Engineer: The target is a bacterial protein containing DUF433, possibly just one domain of it, and the binder is a nanobody.

Target sequence: MQFEDYFYFFEDEIRLKGHRIWIDDVVNYYHQGYSPEQIASEFPGLKLEVLYATIAYYLHNQAQIDAYITQLKAWRERQYQTARTNSMMHRLRERVQRSP

Starting nanobody: QVQLVETGGGSVQAGDSLTLSCAASERISSLFSMGWYRQVPGKEREPVAALNINIDITNYADSVEGRFTISRDNAKNTMYLRMSSLKPEDTAVYYCAAKPGPSRSPENRYWGQGTQVTVSS

In silico complex, binder last:
Amino acid sequence: MQFEDYFYFFEDEIRLKGHRIWIDDVVNYYHQGYSPEQIASEFPGLKLEVLYATIAYYLHNQAQIDAYITQLKAWRERQYQTARTNSMMHRLRERVQRSP
Amino acid sequence: QVQLVETGGGSVQAGDSLTLSCAASERISSLFSMGWYRQVPGKEREPVAALNINIDITNYADSVEGRFTISRDNAKNTMYLRMSSLKPEDTAVYYCAAKPGPSRSPENRYWGQGTQVTVSS
Repeated sequence: MQFEDYFYFFEDEIRLKGHRIWIDDVVNYYHQGYSPEQIASEFPGLKLEVLYATIAYYLHNQAQIDAYITQLKAWRERQYQTARTNSMMHRLRERVQRSP
Repeated sequence: QVQLVETGGGSVQAGDSLTLSCAASERISSLFSMGWYRQVPGKEREPVAALNINIDITNYADSVEGRFTISRDNAKNTMYLRMSSLKPEDTAVYYCAAKPGPSRSPENRYWGQGTQVTVSS
């Protein structure tokens, strides 16, 4: 199958071959209503052929890739909340130690 | 902490099939990926097959594509590697790996202890 020729697959990653651009980067713009030409302008050096192949691959596997992107967003949110909580606890401990 | 236990390794003849199993200590559905790596003494550990857990997208090293199949059974909390048409160059220690975050994240990848696969000509 020829779609796989456009990508590098590693574990959960689907990366555009020869670029540091992942399928979720492209799909996020696509969901915002960007045209393929507008998306290409965000990624210098990305050929339009590769971009259209990426969108076609996404649409062919849309339910699976949307689920993966939702998983990514949920994971990133959990990391942000954990980091915020740890920072707050550290600052509270600093204040208690200075209030003898 | 994810604990992984590989089973199913052994000695076989070229052309035979063998299935490896990897039992996980936590629910597979909570992981981003699981996969199989292999290592020949004196060489770096190399990826063999990987599975995006949430959406069941698979990928394979070129050297094994068409011969190996990764799969899972969520009810048994187990991942499998079915290896067919085995070749002497498939001889290696096979490791199960799992990641609770995306591959791009700095979080630890967890490893089993490995299982030896030896393929005689």

Where does it sit?

Analyst: On a helical face bearing target Tyr68, Gln71, Leu72 and Trp75, and a neighboring acidic stretch, Glu11, Asp12 and Glu13. Numbering is sequential along each chain, with no antibody scheme. All structures and changes in binding here are computed, and none is confirmed by measurement.

Engineer: Round 1 substitutes N54Y/P102V in the binder. CDR2's Asn54 grazes target Ala67, Tyr68 and Gln71, while CDR3's Pro102 rests on Leu72 and Trp75.

Analyst: Predicted affinity is much lower. Tyr54 packs against its three neighbors and Val102 keeps proline's partners, but binder Leu31 loses its backbone hydrogen bond to Gln71. CDR3 may miss proline's rigidity.

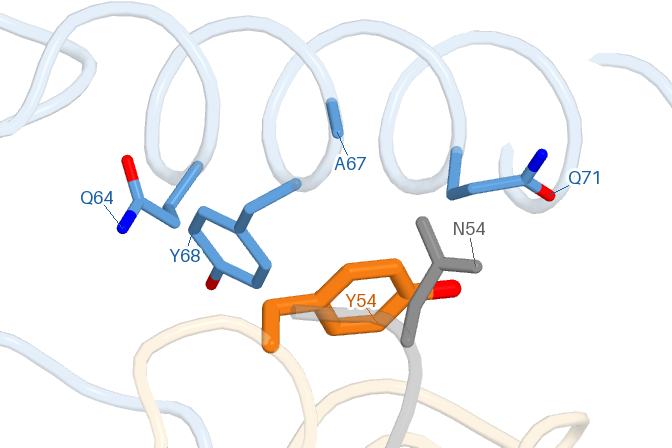
N54Y near target Ala67, Tyr68 and Gln71, with the old side chain gray, the new one orange and target residues blue. In every panel, a dashed line is a polar contact in that particular model; the discussion ignores those that don't recur across predictions.

Engineer: Round 2 is I57H/R104F. Ile57 has no stable contact. Arg104 touches target Glu13 and Trp22 and forms a salt bridge with Asp24, close to Arg76.

Analyst: The pair is predicted to strengthen binding and becomes the parent. His57 meets target Phe9, and Phe104 lies against Leu72 and Trp75. Nonpolar packing and relief from Arg76's like charge may outweigh the lost salt bridge, though neither substitution is tested alone.

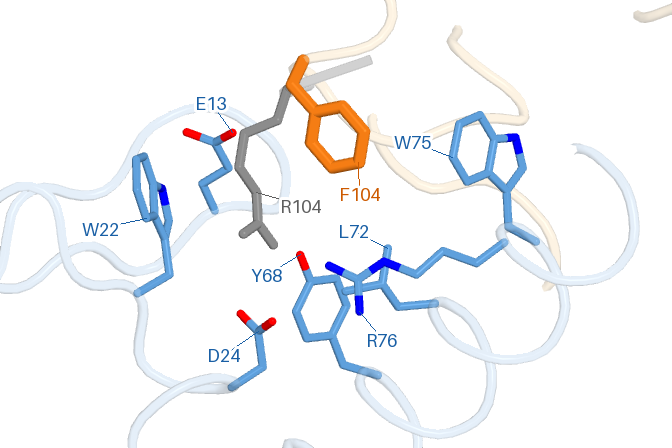
R104F among target Glu13, Trp22, Asp24, Leu72, Trp75 and Arg76.

Engineer: Round 3 is S30Q/N54Y. Ser30's backbone and Asn54 both hydrogen-bond to target Gln71, and Asn54 also touches Tyr68.

Analyst: Predicted affinity is about unchanged, so the parent stays. Gln30 keeps the backbone bond, Leu31 loses its own, and Tyr54 trades a hydrogen bond for packing. That casts suspicion on P102V in round 1, although the parents differ.

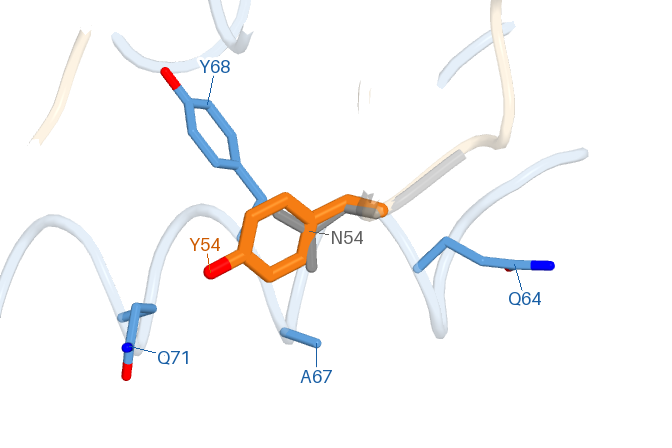
N54Y beside target Gln64, Ala67, Tyr68 and Gln71.

Engineer: What about L51G/K99L in round 4? Leu51 has no lasting contact, and Lys99 just brushes target Glu11.

Analyst: It is far inferior by the score. Gly51 grazes Glu11 and Leu99 makes no steady contact. Binder Phe32 leaves Trp75, while Ser30 and Asn52 lose hydrogen bonds, so the loops may have shifted despite some gains elsewhere.

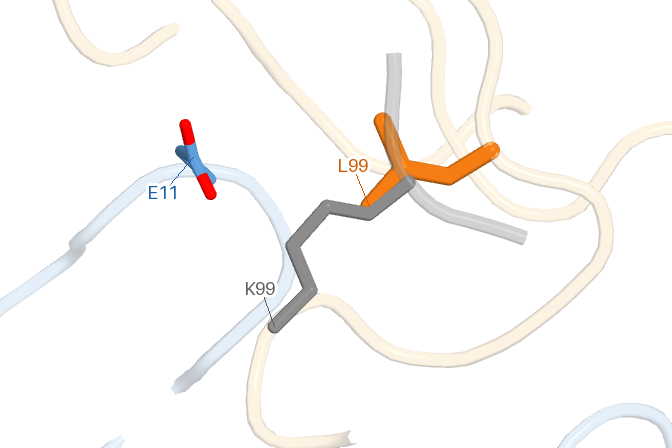
K99L next to target Glu11.

Engineer: Round 5 is F32Y/N54D. CDR1's Phe32 nestles among target Asp12, Tyr68, Gln71, Leu72 and Trp75. Asn54 touches Tyr68 and bonds to Gln71.

Analyst: This is predicted to destabilize the complex severely, and no reliable binding arrangement emerges. A hydroxyl may fit poorly in Phe32's enclosed spot, or aspartate may be unwelcome beside an acidic site.

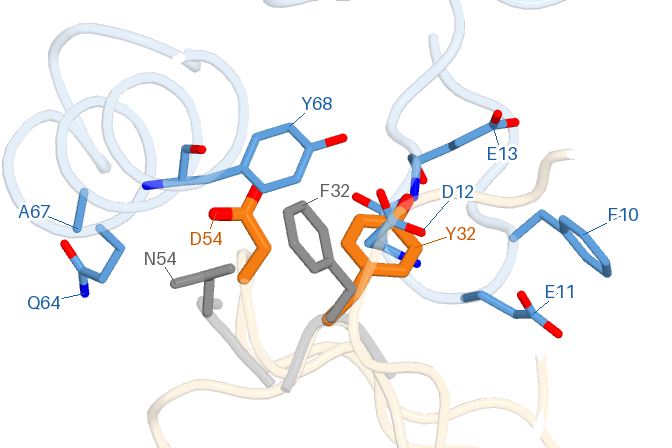
F32Y/N54D overlaid on the parent's pose, near target Glu11, Asp12, Ala67 and Tyr68.

Engineer: Round 6 tries F32Y/P102T/S105V. Besides Phe32's cluster, that involves Pro102 on target Leu72 and Trp75, and Ser105 on Trp75.

Analyst: Predicted affinity is far lower, with the binder's placement uncertain. F32Y is shared with round 5, but changing three neighbors of Trp75 together obscures the cause.

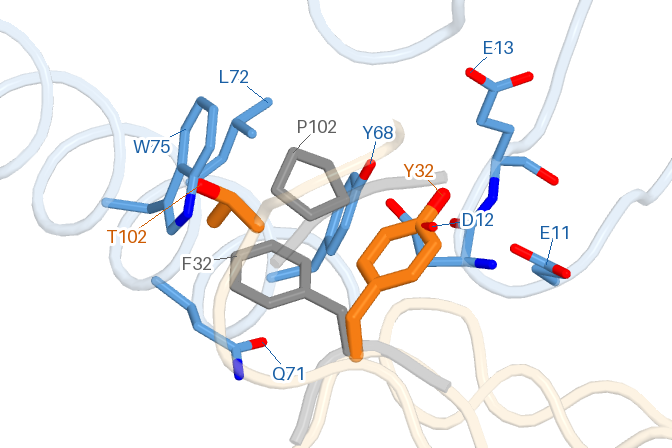
F32Y/P102T on the parent's pose, with target Asp12, Tyr68, Leu72 and Trp75.

Engineer: Round 7 is L51G/N59D. Leu51 makes no steady contact, and Asn59 lightly touches target Phe9.

Analyst: These are predicted to weaken binding greatly, leaving no trustworthy pose. Such sparse contacts explain little, though added negative charge could be unfavorable.

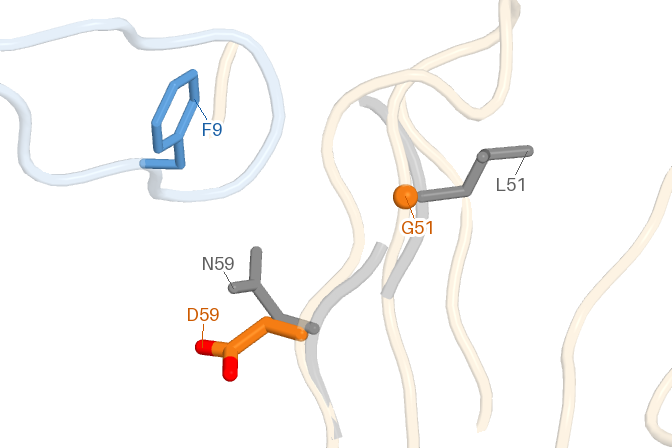
N59D/L51G superimposed on the parent's pose, near target Phe9.

Engineer: Round 8 combines L51G/P100R. Leu51 still has no steady partner, and Pro100 skims target Trp75.

Analyst: Predicted affinity is higher, and both carry forward. Gly51 and Arg100 only graze Glu11 and Trp75, respectively. However, binder Asn52 now bonds backbone to backbone with Glu11 and packs against Tyr68. Glycine may let CDR2 settle differently, and arginine may suit the acidic target. Given rounds 4 and 7, any benefit of L51G appears to depend on context.

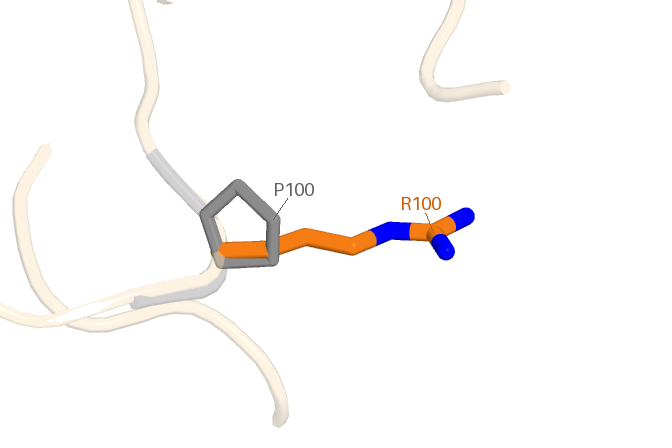
P100R, with no target residue near enough to draw.

Engineer: Round 9 is I55D/P102T. Ile55 sits against target Ile14, Gln64, Ile65 and Tyr68, and Pro102 against Leu72 and Trp75.

Analyst: By the score it is greatly inferior, and it cannot be placed with confidence. Burying aspartate in a largely nonpolar patch is probably costly, and losing proline may add to that.

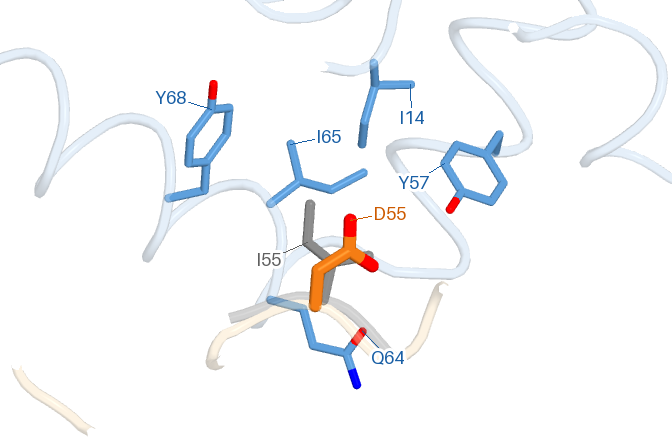
I55D laid over the parent's pose, among target Ile14, Tyr57, Gln64, Ile65 and Tyr68.

Engineer: Round 10 is L31Y/F32L/N59R. Leu31's backbone bonds to target Gln71, Phe32 fills its cluster, and Asn59 bonds to Phe9's backbone.

Analyst: Predicted affinity holds about level, and the parent remains. Tyr31 keeps the backbone bond. Leu32 retains Asp12, Tyr68 and Gln71 but no longer reaches Leu72 or Trp75. Arg59 keeps the Phe9 bond and adds one to target Tyr8, perhaps compensating.

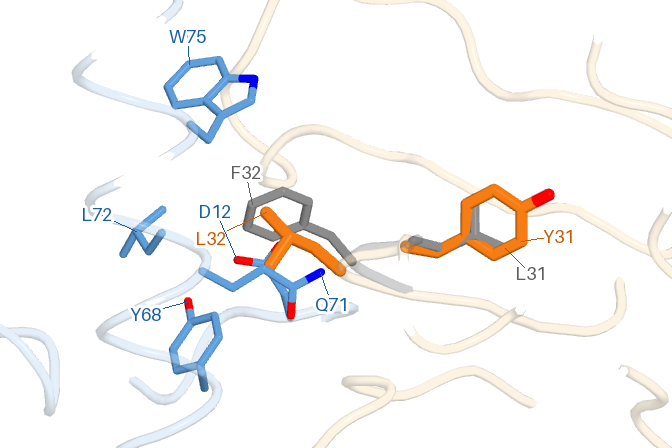
F32L/L31Y beside target Asp12, Tyr68, Gln71, Leu72 and Trp75.

Engineer: Round 11 brings N59M/P102F, at the bond to target Phe9 and the contact with Leu72 and Trp75.

Analyst: A sharp weakening of binding is predicted, without a dependable pose. Methionine lacks asparagine's hydrogen-bonding amide, and phenylalanine may be too bulky or leave the loop too flexible.

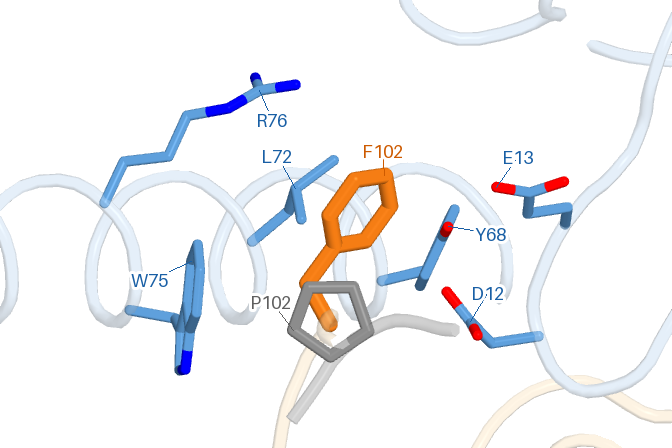
P102F placed on the parent's pose, near target Tyr68, Leu72, Trp75 and Arg76.

Engineer: And G101H/S105K in round 12? Gly101 brushes target Trp75, and Ser105 packs against it.

Analyst: The pair is predicted to destabilize the complex strongly, and the docking becomes uncertain. Larger side chains could crowd Trp75, or the turn may need glycine's backbone freedom.

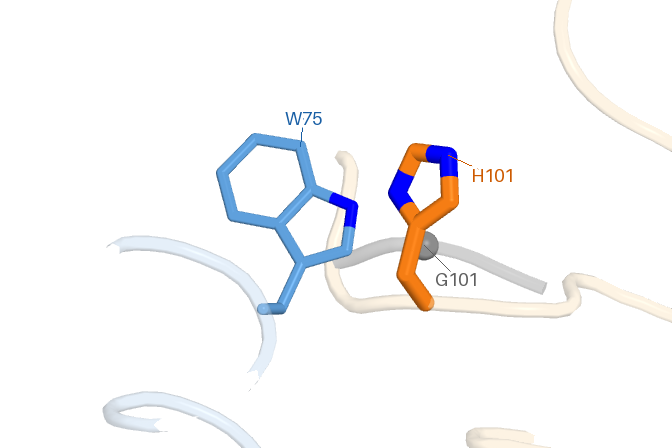
G101H overlaid on the parent's pose beside target Trp75.

Engineer: Round 13 is N54I/N59L. Asn54 touches target Ala67 and Tyr68 and bonds to Gln71, while Asn59 bonds to Phe9's backbone.

Analyst: Predicted affinity ends up much lower. Ile54 still packs there, but Leu59 hardly reaches Phe9. Both side-chain hydrogen bonds vanish, as do backbone bonds from binder Leu31 and Asp56. Since Tyr54 is tolerated in round 3, the combined losses may matter more than Asn54's bond alone.

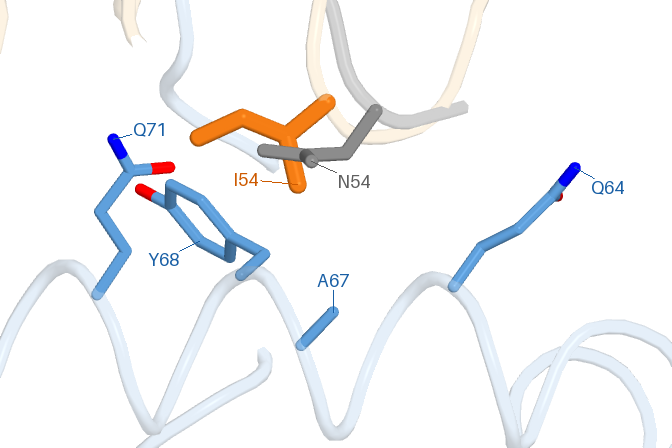
N54I facing target Gln64, Ala67, Tyr68 and Gln71.

Engineer: Round 14 is S30Y/G51L/R109E. Ser30 grazes target Gln71, Gly51 grazes Glu11, and Arg109 forms a salt bridge with Glu11.

Analyst: The result is far inferior by the score. Tyr30's backbone bonds to Gln71, but Leu51 and Glu109 have no steady contacts, and Asn52 loses its round 8 gains. Binder Lys99 takes over the salt bridge, yet charge repulsion from Glu109 or the CDR2 reversal probably outweighs that.

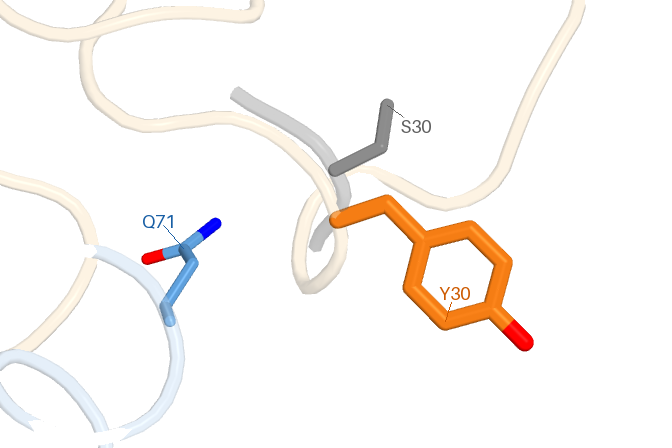
S30Y next to target Gln71.

Engineer: Round 15 is N54D/S103R/S105A. Asn54 bonds to target Gln71 and Ser105 touches Trp75. Ser103 fits against Phe10, Glu11 and Glu13, hydrogen-bonding to Asp12 and Glu13.

Analyst: It is predicted to weaken binding substantially, and no convincing pose results. Arginine's charge suits the acidic stretch, but its size probably does not fit serine's niche. The other substitutions may contribute.

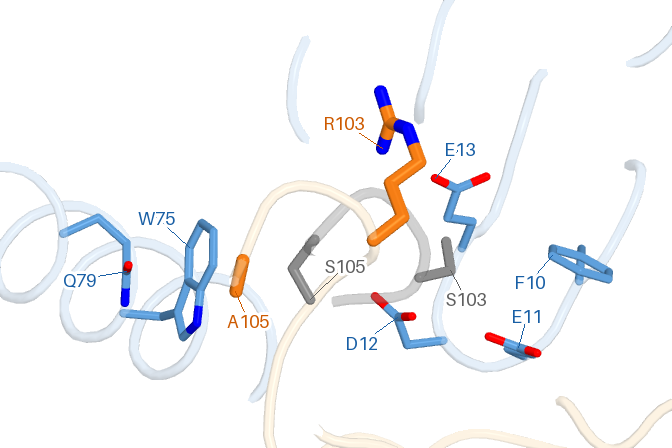
S103R/S105A on the parent's pose, near target Glu11, Asp12, Glu13 and Trp75.

Engineer: Round 16 is D56E/G101I/S105G. Asp56's backbone bonds to target Gln64, and Gly101 and Ser105 border Trp75.

Analyst: Predicted affinity is drastically lower, with the pose unresolved. Glutamate could in principle keep a backbone bond, so distortion of CDR3 seems the likelier cause.

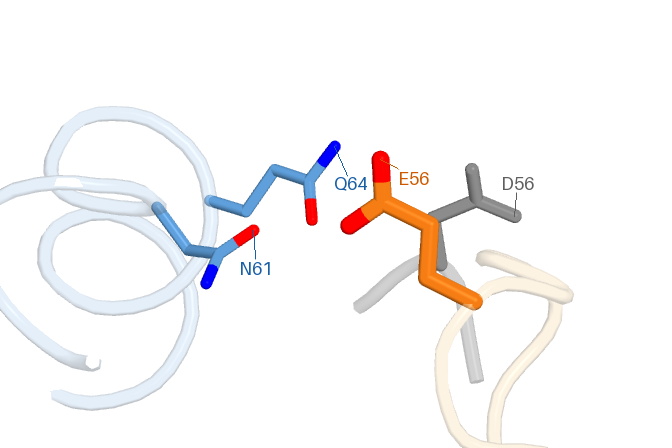
D56E superimposed on the parent's pose, near target Asn61 and Gln64.

Engineer: Round 17 is K99L/E107G/N108D. Lys99 brushes target Glu11, Glu107 brushes Trp75, and Asn108 has no stable partner.

Analyst: The trio is predicted to stabilize the complex and is kept. Leu99 packs against Glu11, Gly107 has no steady contact, and Asp108 hydrogen-bonds to Trp75. Binder Ser30, Tyr37 and Ser103 gain bonds to Gln71, Glu11 and Asp12, respectively. CDR3 may sit more snugly, but no single substitution can take credit, and K99L's different companions in round 4 again suggest that context matters.

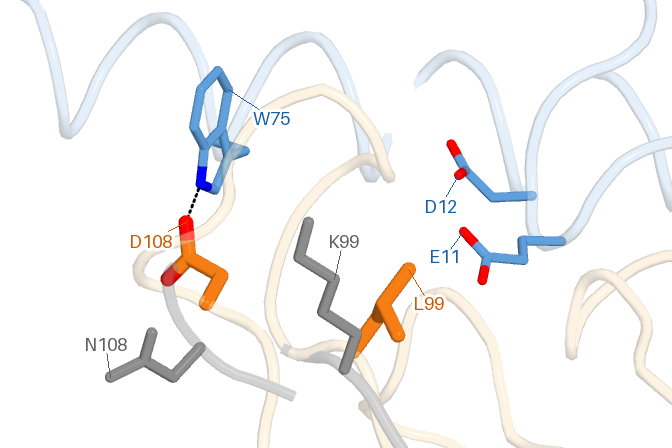
K99L/N108D with target Glu11, Asp12 and Trp75.

Engineer: Which design is best overall?

Analyst: That one, carrying L51G/I57H/K99L/P100R/R104F/E107G/N108D. Its modelled interface is confident, and its predicted affinity is much higher than at the start.

Final nanobody: QVQLVETGGGSVQAGDSLTLSCAASERISSLFSMGWYRQVPGKEREPVAAGNINIDHTNYADSVEGRFTISRDNAKNTMYLRMSSLKPEDTAVYYCAALRGPSFSPGDRYWGQGTQVTVSS

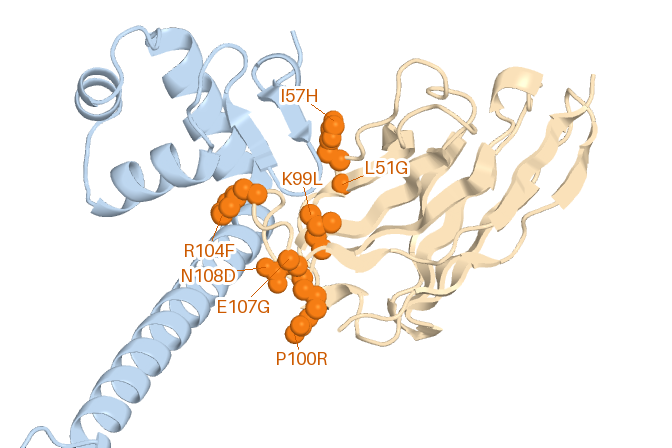
The final complex, with the target pale blue, the binder pale orange and side chains that differ from the start as orange spheres.

Engineer: So what does this target want?

Analyst: The predictions favor nonpolar cover on its helical face: binder Phe32 and Pro102 over Leu72 and Trp75, Phe104 on Trp75, and Ile55 against Ile14 and Ile65. Around that, they favor polar partners, with Asn54 and the CDR1 backbone at Gln71, and Asp108 at Trp75. The acidic stretch suits compact hydrogen bonders at binder 52 and 103, with Tyr37 and positive Arg109 at Glu11. His57 covers Phe9, and Gly51 with Arg100 accompanies a closer CDR2 fit.

They disfavor variants with tyrosine at 32, acids at 54, 55, 59 or 109, nonpolar residues at 59, bulk at 103, or replacements for Gly101, Pro102 and Ser105. Every substitution comes in a combination, so these preferences remain inferences.